Mutations in a minibinder against a bacterial PIN domain-containing protein

Target sequence: MFFSAASLWEISIKAARHPDTFKVDPRRMRRNLLNNGWLELPVTSEHGVATFDLPQIHKDPFDRILVAQAMVEGFALLTADAVLATYGSPVVEV

Starting binder sequence: SKAKRKGRRKLFRALVRKVRKFKKRMRKKKGLSKEEKEKALNDIFKELEKTAKEEAKKQGLSPKAANVLVSGNILKGAYLAVVQQQ

This is the structural model for those sequences.
């Protein structure tokens, strides 16, 4: 199982903006994932430039980088976002 | 290949089932201690990793074919189900 550095970055932004309602500690989340055998996928410049070729179906940069990472690395992307799943393979909706 | 896509689909469905069952279980729980919440998060992340490894082996998937990137929305959803945030 992999998680993206971009996802923790997004969660950190939300936790900082909504400290009373979004009480997620991104440092603890990362530690939990790593301690349970998950692997961190760093964001590279190759991932960044790959977003240029994505159709403009979804505009959220954090979602777009995940699709690009999955395409570049040959991973399946598991998501709860139905709009993101319209990119098709490699995106799989939960 | 067709066999590879079928095996990956079974892997993803197994993971989806685990996440859905976890969310249902956590909705029913009340008054969890901080330690119980931490254990529940550890247990689901461990269970998902174990399920991915077992199903990949069962389906004969290579390590690369069994690689799954999980979105922040799923990670966030698991945390919210445990910490019971609005």
């Amino acid at each position: 199982m992999f998680f993206s550095a971009a996802s923790l970055w997004e969660i950190s932004i939300k936790a900082a903006r909504h400290p009373d309602t979004f009480k997620v500690d991104p440092r603890r989340m990362r530690r939990n994932l790593l301690n349970n055998g998950w692997l961190e996928l760093p964001v590279t410049s190759e991932h960044g430039v790959a977003t240029f070729d994505l159709p403009q179906i979804h505009k959220d940069p954090f979602d777009r980088i995940l699709v690009a990472q999955a395409m570049v690395e040959g991973f399946a992307l598991l998501t709860a976002d139905a709009v993101l799943a319209t990119y098709g393979s490699p995106v799989v909706e939960v | 290949s067709k066999a590879k896509r079928k095996g990956r689909r079974k892997l993803f469905r197994a993971l989806v089932r685990k996440v859905r069952k976890f969310k249902k279980r956590m909705r029913k729980k009340k008054g969890l201690s901080k330690e119980e919440k931490e254990k529940a998060l550890n247990d689901i992340f461990k269970e998902l990793e174990k399920t991915a490894k077992e199903e990949a082996k069962k389906q004969g998937l290579s390590p690369k074919a069994a690689n799954v990137l999980v979105s922040g929305n799923i990670l966030k959803g698991a945390y919210l189900a445990v910490v019971q945030q609005q």

The site centred on the target's strands at Phe2–Ser4 and Leu77–Thr79. A short binder strand, Val68–Val70, paired with the target backbone on both sides. Around it, binder helix 1 lay against target Val92 and Val94, helix 2 against Asn32, Asn36 and Trp38, and helix 3 against Phe22, Val24 and Met29.

None of these binders was made or assayed, and all structures and binding effects are computed predictions. Each mutant was built from, and compared with, the best design so far, called the incumbent. Mutations always refer to the binder.

1. Ala52→Ile and Val70→Trp. Ala52 in helix 2 touched target Met1, while Val70 paired with the target's Phe2 backbone and rested on Trp38. The mutant ranked lower. Ile52 still met Met1, and Trp70 added target Met1 and Leu78 to its contacts. The extra bulk may have crowded the strand pairing, though the contacts showed no clear cause.

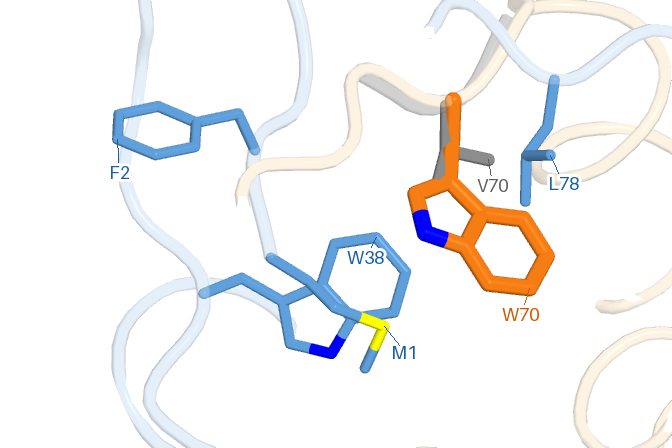
Val70→Trp beside target Met1, Phe2, Trp38 and Leu78, with the old side chain gray, the new one orange and target residues blue. The close-ups each come from a single predicted structure, whose polar contacts are dashed; only those that persist from model to model count as bonds in the text.

2. Phe45→Ser and Glu49→Arg, both in helix 2. Phe45 lay against target Asn32, Leu33, Asn36 and Trp38, and Glu49 hydrogen-bonded to the backbone of target Met1. Predicted binding was reduced. Ser45 only grazed Met1, Arg49 lost the hydrogen bond, and binder Leu48 and Ala52 lost their contacts too. Removing the ring probably loosened this helix from the target.

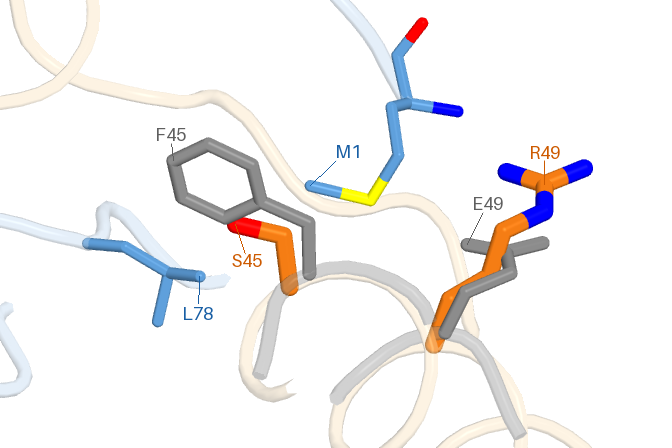
Phe45→Ser and Glu49→Arg with target Met1 and Leu78, the old binder overlaid on the new pose.

3. Leu41→Ser, Lys46→His and Gln85→Met. Of these, only Lys46 in helix 2 had a steady contact, with target Asn36. Predicted binding was essentially unchanged, and the incumbent stayed. Ser41 made no lasting contact, His46 brushed Asn36, and Met85 in the tail reached target Thr21 and Phe22. These peripheral changes apparently mattered little or cancelled out.

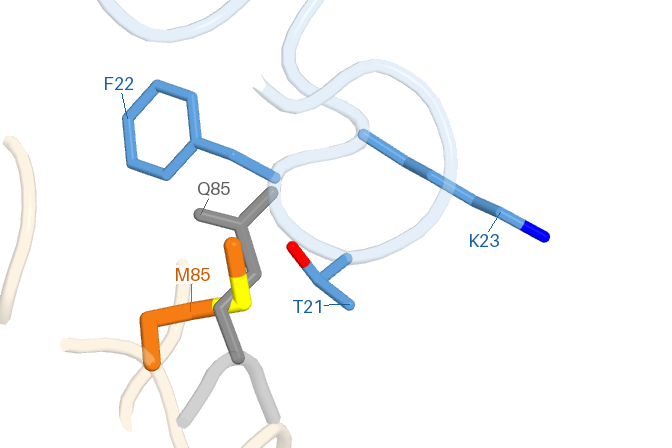
Gln85→Met near target Thr21, Phe22 and Lys23, the old binder superimposed on the new pose.

4. Leu15→Ile, Asn42→Gly and Leu48→Lys. Leu15 in helix 1 touched target Met1 and Leu78; in helix 2, Asn42 hydrogen-bonded to target Asn36 and Leu48 leaned on Trp38. This mutant came out behind in the prediction. It could not be placed reliably on the target, so its contacts offered no explanation. Glycine in a helix and a charge at a nonpolar contact were both plausible liabilities.

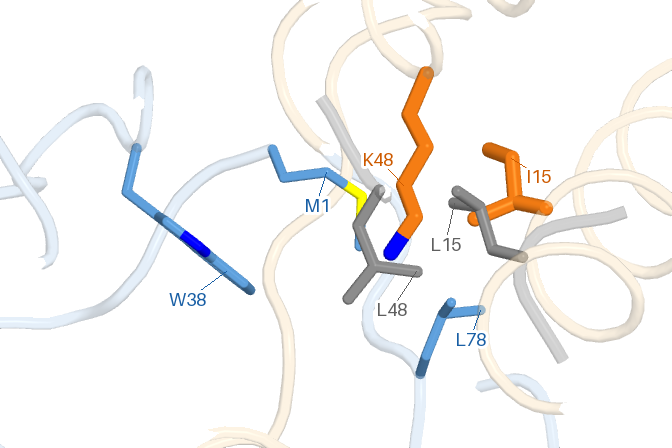
Leu15→Ile and Leu48→Lys with target Met1, Trp38 and Leu78.

5. Phe45→Tyr and Ile74→Val. Phe45 occupied the target patch of Asn32, Leu33, Asn36 and Trp38, and Ile74 in helix 3 touched target Leu78, Thr79 and Val94. The pair was predicted to be advantageous, giving a new incumbent. Tyr45 kept all of phenylalanine's contacts, the smaller Val74 sat on target Thr79 and Ala80, and binder Arg20 reached Val94. A hydroxyl may suit the patch's polar rim, although no new hydrogen bond appeared and the two effects could not be separated.

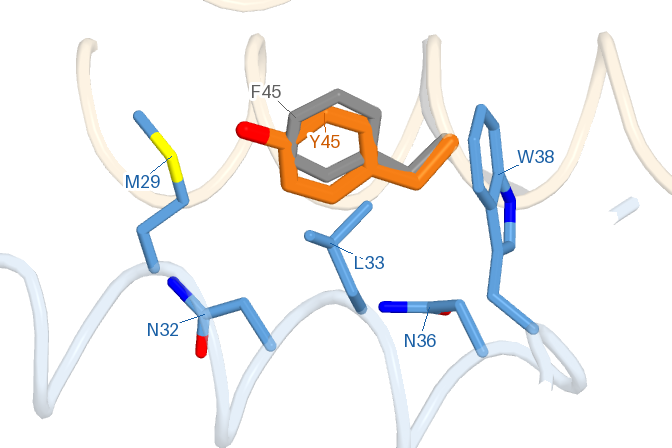
Phe45→Tyr among target Met29, Asn32, Leu33, Asn36 and Trp38.

6. Glu49→Ala and Tyr79→Trp. Glu49 bonded to the backbone of target Met1; Tyr79 in helix 3 bonded to that of target Lys23 and touched Val24 and Met29. The changes were predicted to be tolerated, without displacing the incumbent. Ala49 made only faint contacts, while Trp79 kept the backbone bond and added target Arg28. Either the bond at position 49 was dispensable or the larger ring made up for it.

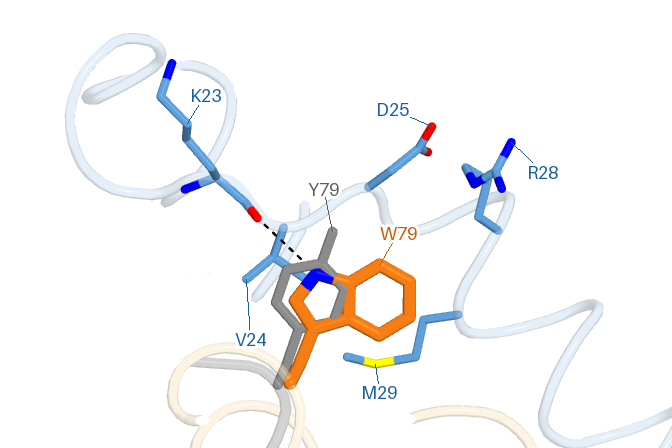
Tyr79→Trp beside target Lys23, Val24, Asp25, Arg28 and Met29.

7. Phe12→Tyr and Asn67→Met. Phe12 in helix 1 rested on target Ala76 and Val92, and Asn67, just before the strand, on target Phe2 and Phe75. Predicted binding was improved, and both mutations were carried forward. The new residues kept the same partners, and binder Leu15 and Val68 gained contact with target Leu78. Flexible, nonpolar methionine probably suited two aromatic rings better than an amide did, though Tyr12 may also have contributed.

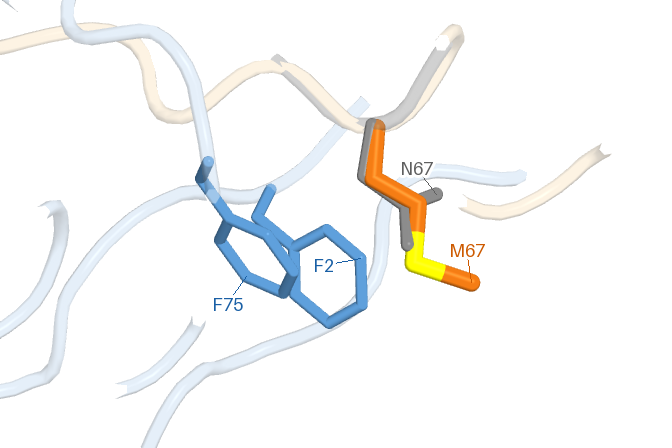
Asn67→Met against target Phe2 and Phe75.

8. Met67→Gln, Asn73→Leu and Lys76→His. Met67 lay on target Phe2 and Phe75. In helix 3, Asn73 hydrogen-bonded to target Thr79 and the Ala80 backbone, while Lys76 touched target Phe22 near the like-charged Lys14. The mutant was expected to be a much weaker binder. Gln67 and His76 kept their aromatic partners, but Leu73 sat against target Ala80 and Asp81 with neither hydrogen bond. That loss, and a more polar residue at 67, probably outweighed any relief of charge repulsion.

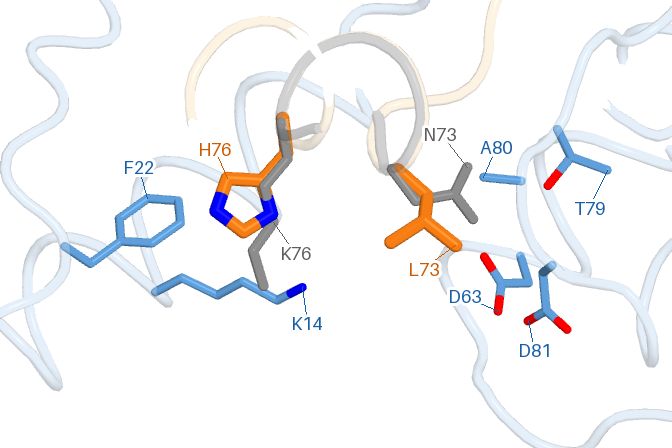
Asn73→Leu and Lys76→His with target Lys14, Phe22, Asp63, Thr79, Ala80 and Asp81.

9. Glu38→Arg and Leu69→Arg. Glu38 in helix 2 formed a salt bridge with target Arg28 and a hydrogen bond with Asn32. Leu69, mid-strand, nestled among target Phe2, Phe3, Ser4, Leu41, Phe75 and Leu77. The combination was predicted to be severely damaging. Arg38 now faced a like charge. Arg69 found hydrogen bonds to target Ser4, Gln69 and the Leu66 backbone, but left Phe3, Leu41 and Leu77. Those bonds were unlikely to repay placing a charge in a largely hydrophobic pocket.

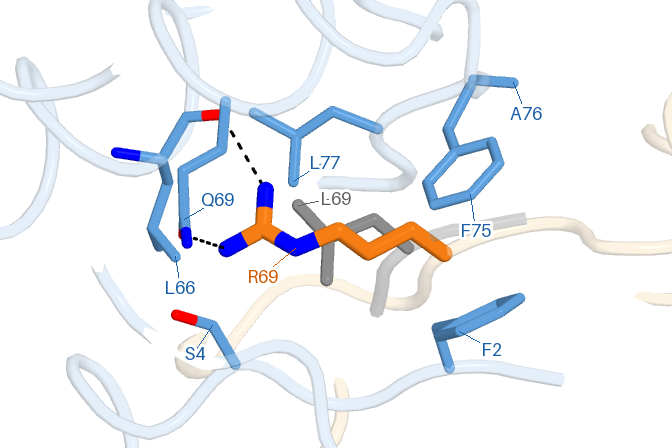
Leu69→Arg among target Phe2, Ser4, Leu66, Gln69, Phe75, Ala76 and Leu77.

10. Lys46→Thr and Asn73→Met. Lys46 made only glancing contact with target Asn36, and Asn73 bonded to target Thr79 and Ala80. The mutant ranked far lower. Thr46 gained a hydrogen bond to Asn36, but Met73, like the earlier leucine, lay against target Ala80 and Asp81 without the asparagine's bonds. The repeated pattern suggested that this spot needs a polar side chain, although position 73 was never changed alone.

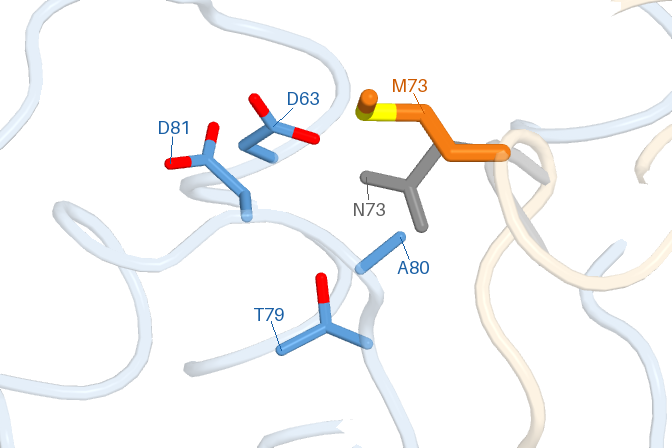
Asn73→Met near target Asp63, Thr79, Ala80 and Asp81.

11. Tyr12→Ile and Leu69→Val. Tyr12 covered target Ala76 and Val92, and Leu69 filled the pocket beside the paired strands. Predicted binding fell. Ile12 kept both partners, and Val69 preserved the backbone pairing but no longer reached target Ser4 or Leu41. Valine was probably too short for the pocket, and losing the ring at 12 may have added to the cost.

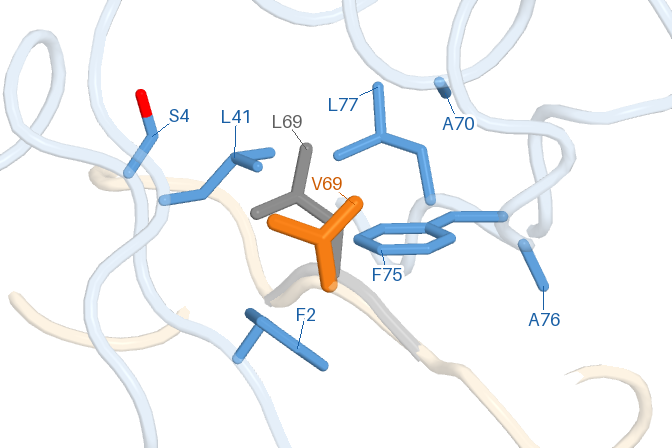
Leu69→Val with target Phe2, Ser4, Leu41, Ala70, Phe75, Ala76 and Leu77.

12. Glu49→Asn, Ser71→Ala and Gly77→Ser. Glu49 bonded to the target's Met1 backbone and touched Gly37. Ser71, just after the strand, bonded to the backbone of target Leu78, and Gly77 in helix 3 had no stable contact. The mutant came out ahead in the prediction and became the incumbent. Asn49 kept its bond and touched target Trp38 in place of Gly37. Ala71 retained the backbone pairing without the hydroxyl's bond, and Ser77 stayed clear of the target. The contacts did not readily explain the gain; replacing glycine may have steadied helix 3.

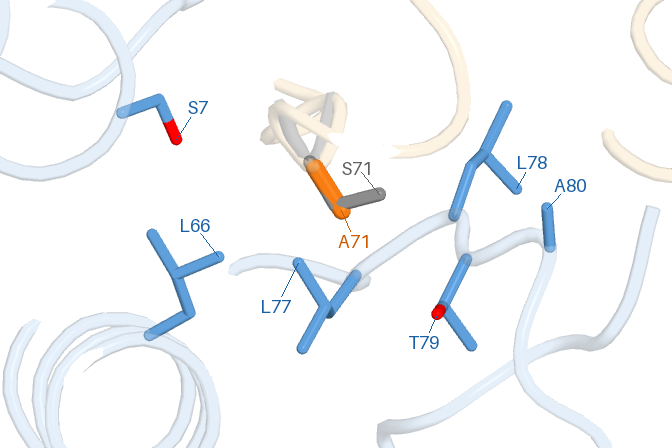
Ser71→Ala beside target Ser7, Leu66, Leu77, Leu78, Thr79 and Ala80.

13. Tyr45→Phe and Lys76→Leu. Tyr45 sat on target Asn32, Leu33, Asn36 and Trp38, and Lys76 on target Phe22, close to Lys14. A weaker binder was predicted. Phe45 lost Asn36. Leu76 removed the like-charge pairing and added target Ile11 and Val24, but binder Leu80 lost Phe22 and Arg20 lost Val94. The local gain may have been offset by poorer seating elsewhere.

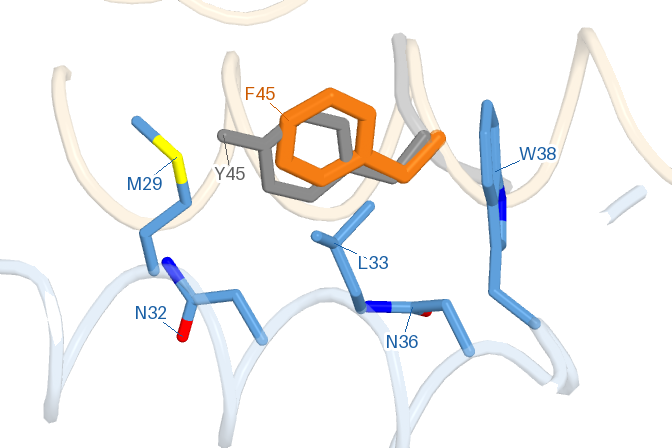
Tyr45→Phe with target Met29, Asn32, Leu33, Asn36 and Trp38.

14. Val16→Lys and Tyr45→Phe. Val16 in helix 1 touched the target's terminal Val94, and Tyr45 the patch around target Trp38. Predicted binding was sharply reduced. Phe45 kept the tyrosine's contacts and Lys16 still met Val94, but binder Val19 and Arg20 lost it, and Glu38 lost its bond to target Asn32. Lysine may have disturbed the nonpolar fit of helix 1 around Val94.

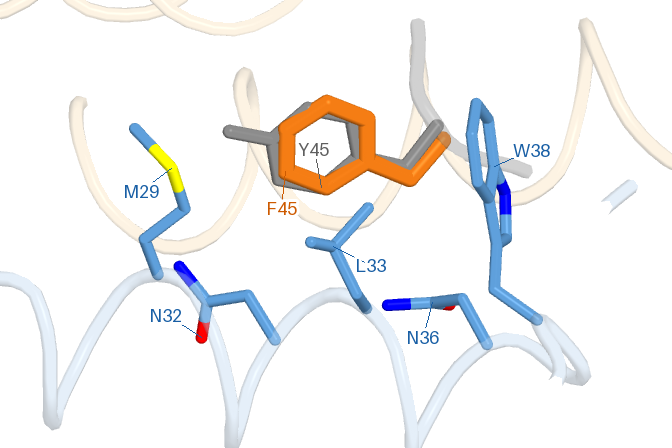
Tyr45→Phe against target Met29, Asn32, Leu33, Asn36 and Trp38.

15. Tyr45→Phe and Lys46→Arg. These neighbours in helix 2 both touched target Asn36, with Tyr45 also covering Asn32, Leu33 and Trp38. The mutant ranked below the incumbent. Both replacements kept their partners, though binder Asn42 lost contact with target Asn32 and Tyr79 lost its bond to target Lys23. With so conservative a change at 46, the missing hydroxyl was a reasonable suspect, but the contacts did not establish it.

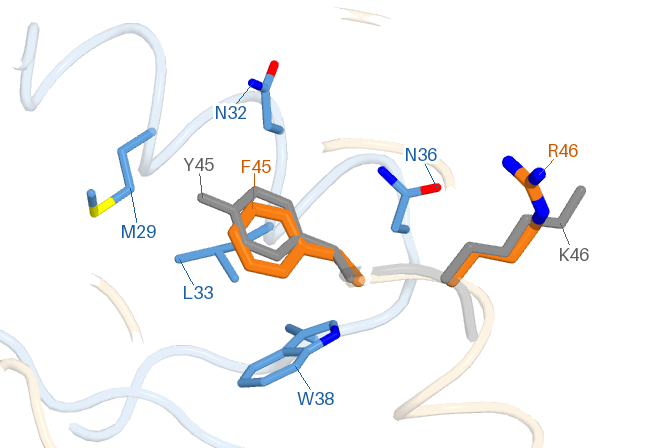
Tyr45→Phe and Lys46→Arg beside target Met29, Asn32, Leu33, Asn36 and Trp38.

16. Tyr45→Phe and Tyr79→Asn. Tyr45 lay on the target's Trp38 patch, while Tyr79 spanned target Phe22, Lys23 and Val24 and bonded to the Lys23 backbone. This mutant finished far behind in the prediction. Phe45 retained its contacts, but Asn79 touched only target Val24 and Met29 and made no such bond. Since tryptophan had been tolerated, position 79 seemed to need a large ring able to donate a hydrogen bond.

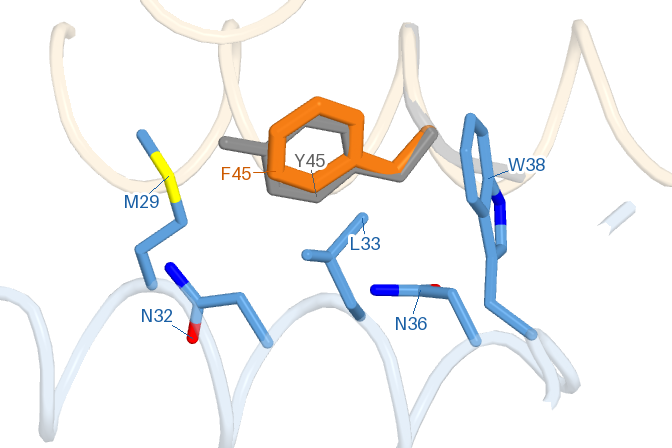
Tyr45→Phe near target Met29, Asn32, Leu33, Asn36 and Trp38.

17. Val16→Lys, Lys46→Arg and Lys76→Leu. The old residues touched target Val94, Asn36 and Phe22, respectively. The set was predicted to be damaging. All three contacts survived and Leu76 added target Val24, but binder Val19 and Arg20 again lost Val94, as they had with Lys16 before. Because Tyr45 was intact here, its removal need not have been the whole cause of the preceding declines.

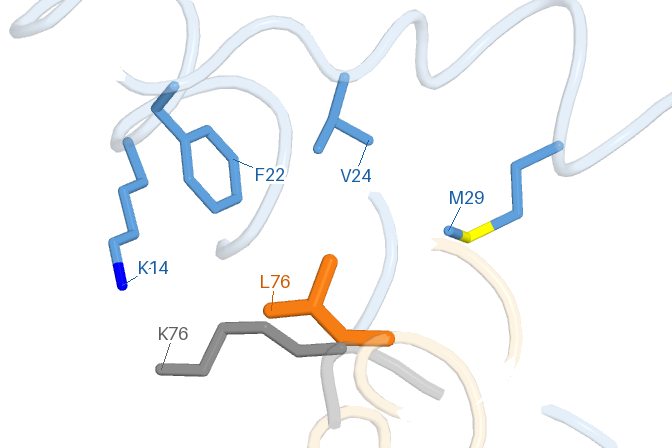
Lys76→Leu with target Lys14, Phe22, Val24 and Met29.

The best design overall was mutant 12. It ranked far higher than the start and had a confidently predicted interface. It carried Phe12→Tyr, Phe45→Tyr, Glu49→Asn, Asn67→Met, Ser71→Ala, Ile74→Val and Gly77→Ser.

Final binder sequence: SKAKRKGRRKLYRALVRKVRKFKKRMRKKKGLSKEEKEKALNDIYKELNKTAKEEAKKQGLSPKAAMVLVAGNVLKSAYLAVVQQQ

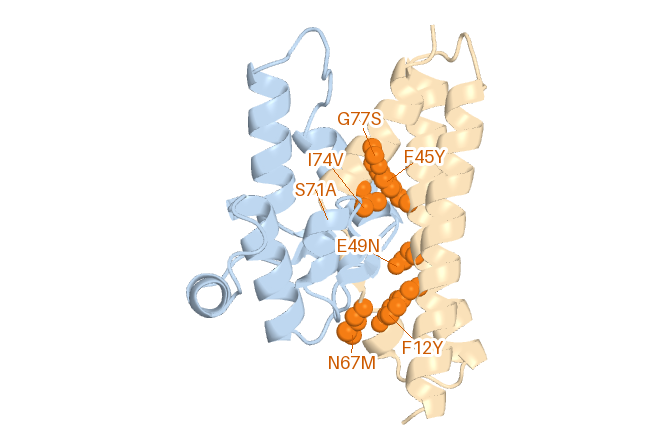
The whole final complex, with the target pale blue, the binder pale orange and side chains that differ from the start as orange spheres.

Because mutations came in groups, the preferences at single positions remain inferences. At the centre, the predictions favor a binder strand paired with the backbones of target Phe2, Ala76 and Leu78. It is best served by leucine at 69 to fill the hydrophobic pocket, methionine at 67 against target Phe2 and Phe75, and compact side chains at 70, 71 and 74. Asparagine at 73 supplies hydrogen bonds to target Thr79 and Ala80.

On the flanks, the predictions favor an aromatic residue at binder position 45, preferably tyrosine, against target Leu33 and Trp38, and tyrosine or tryptophan at 79 to reach the target's Lys23 backbone. They also favor an acid at 38 opposite target Arg28, and tyrosine at 12 with nonpolar residues at 15 and 16 along the target's Leu78, Val92 and Val94. Position 49 appears more permissive, with asparagine in the best design.

The predictions argue against arginine or a shorter side chain at 69, nonpolar replacements at 73, small residues at 45 or 79, lysine at 16, and a positive charge facing target Arg28. Extra contacts from tryptophan at 70 or leucine at 76 brought no predicted gain in the combinations tried.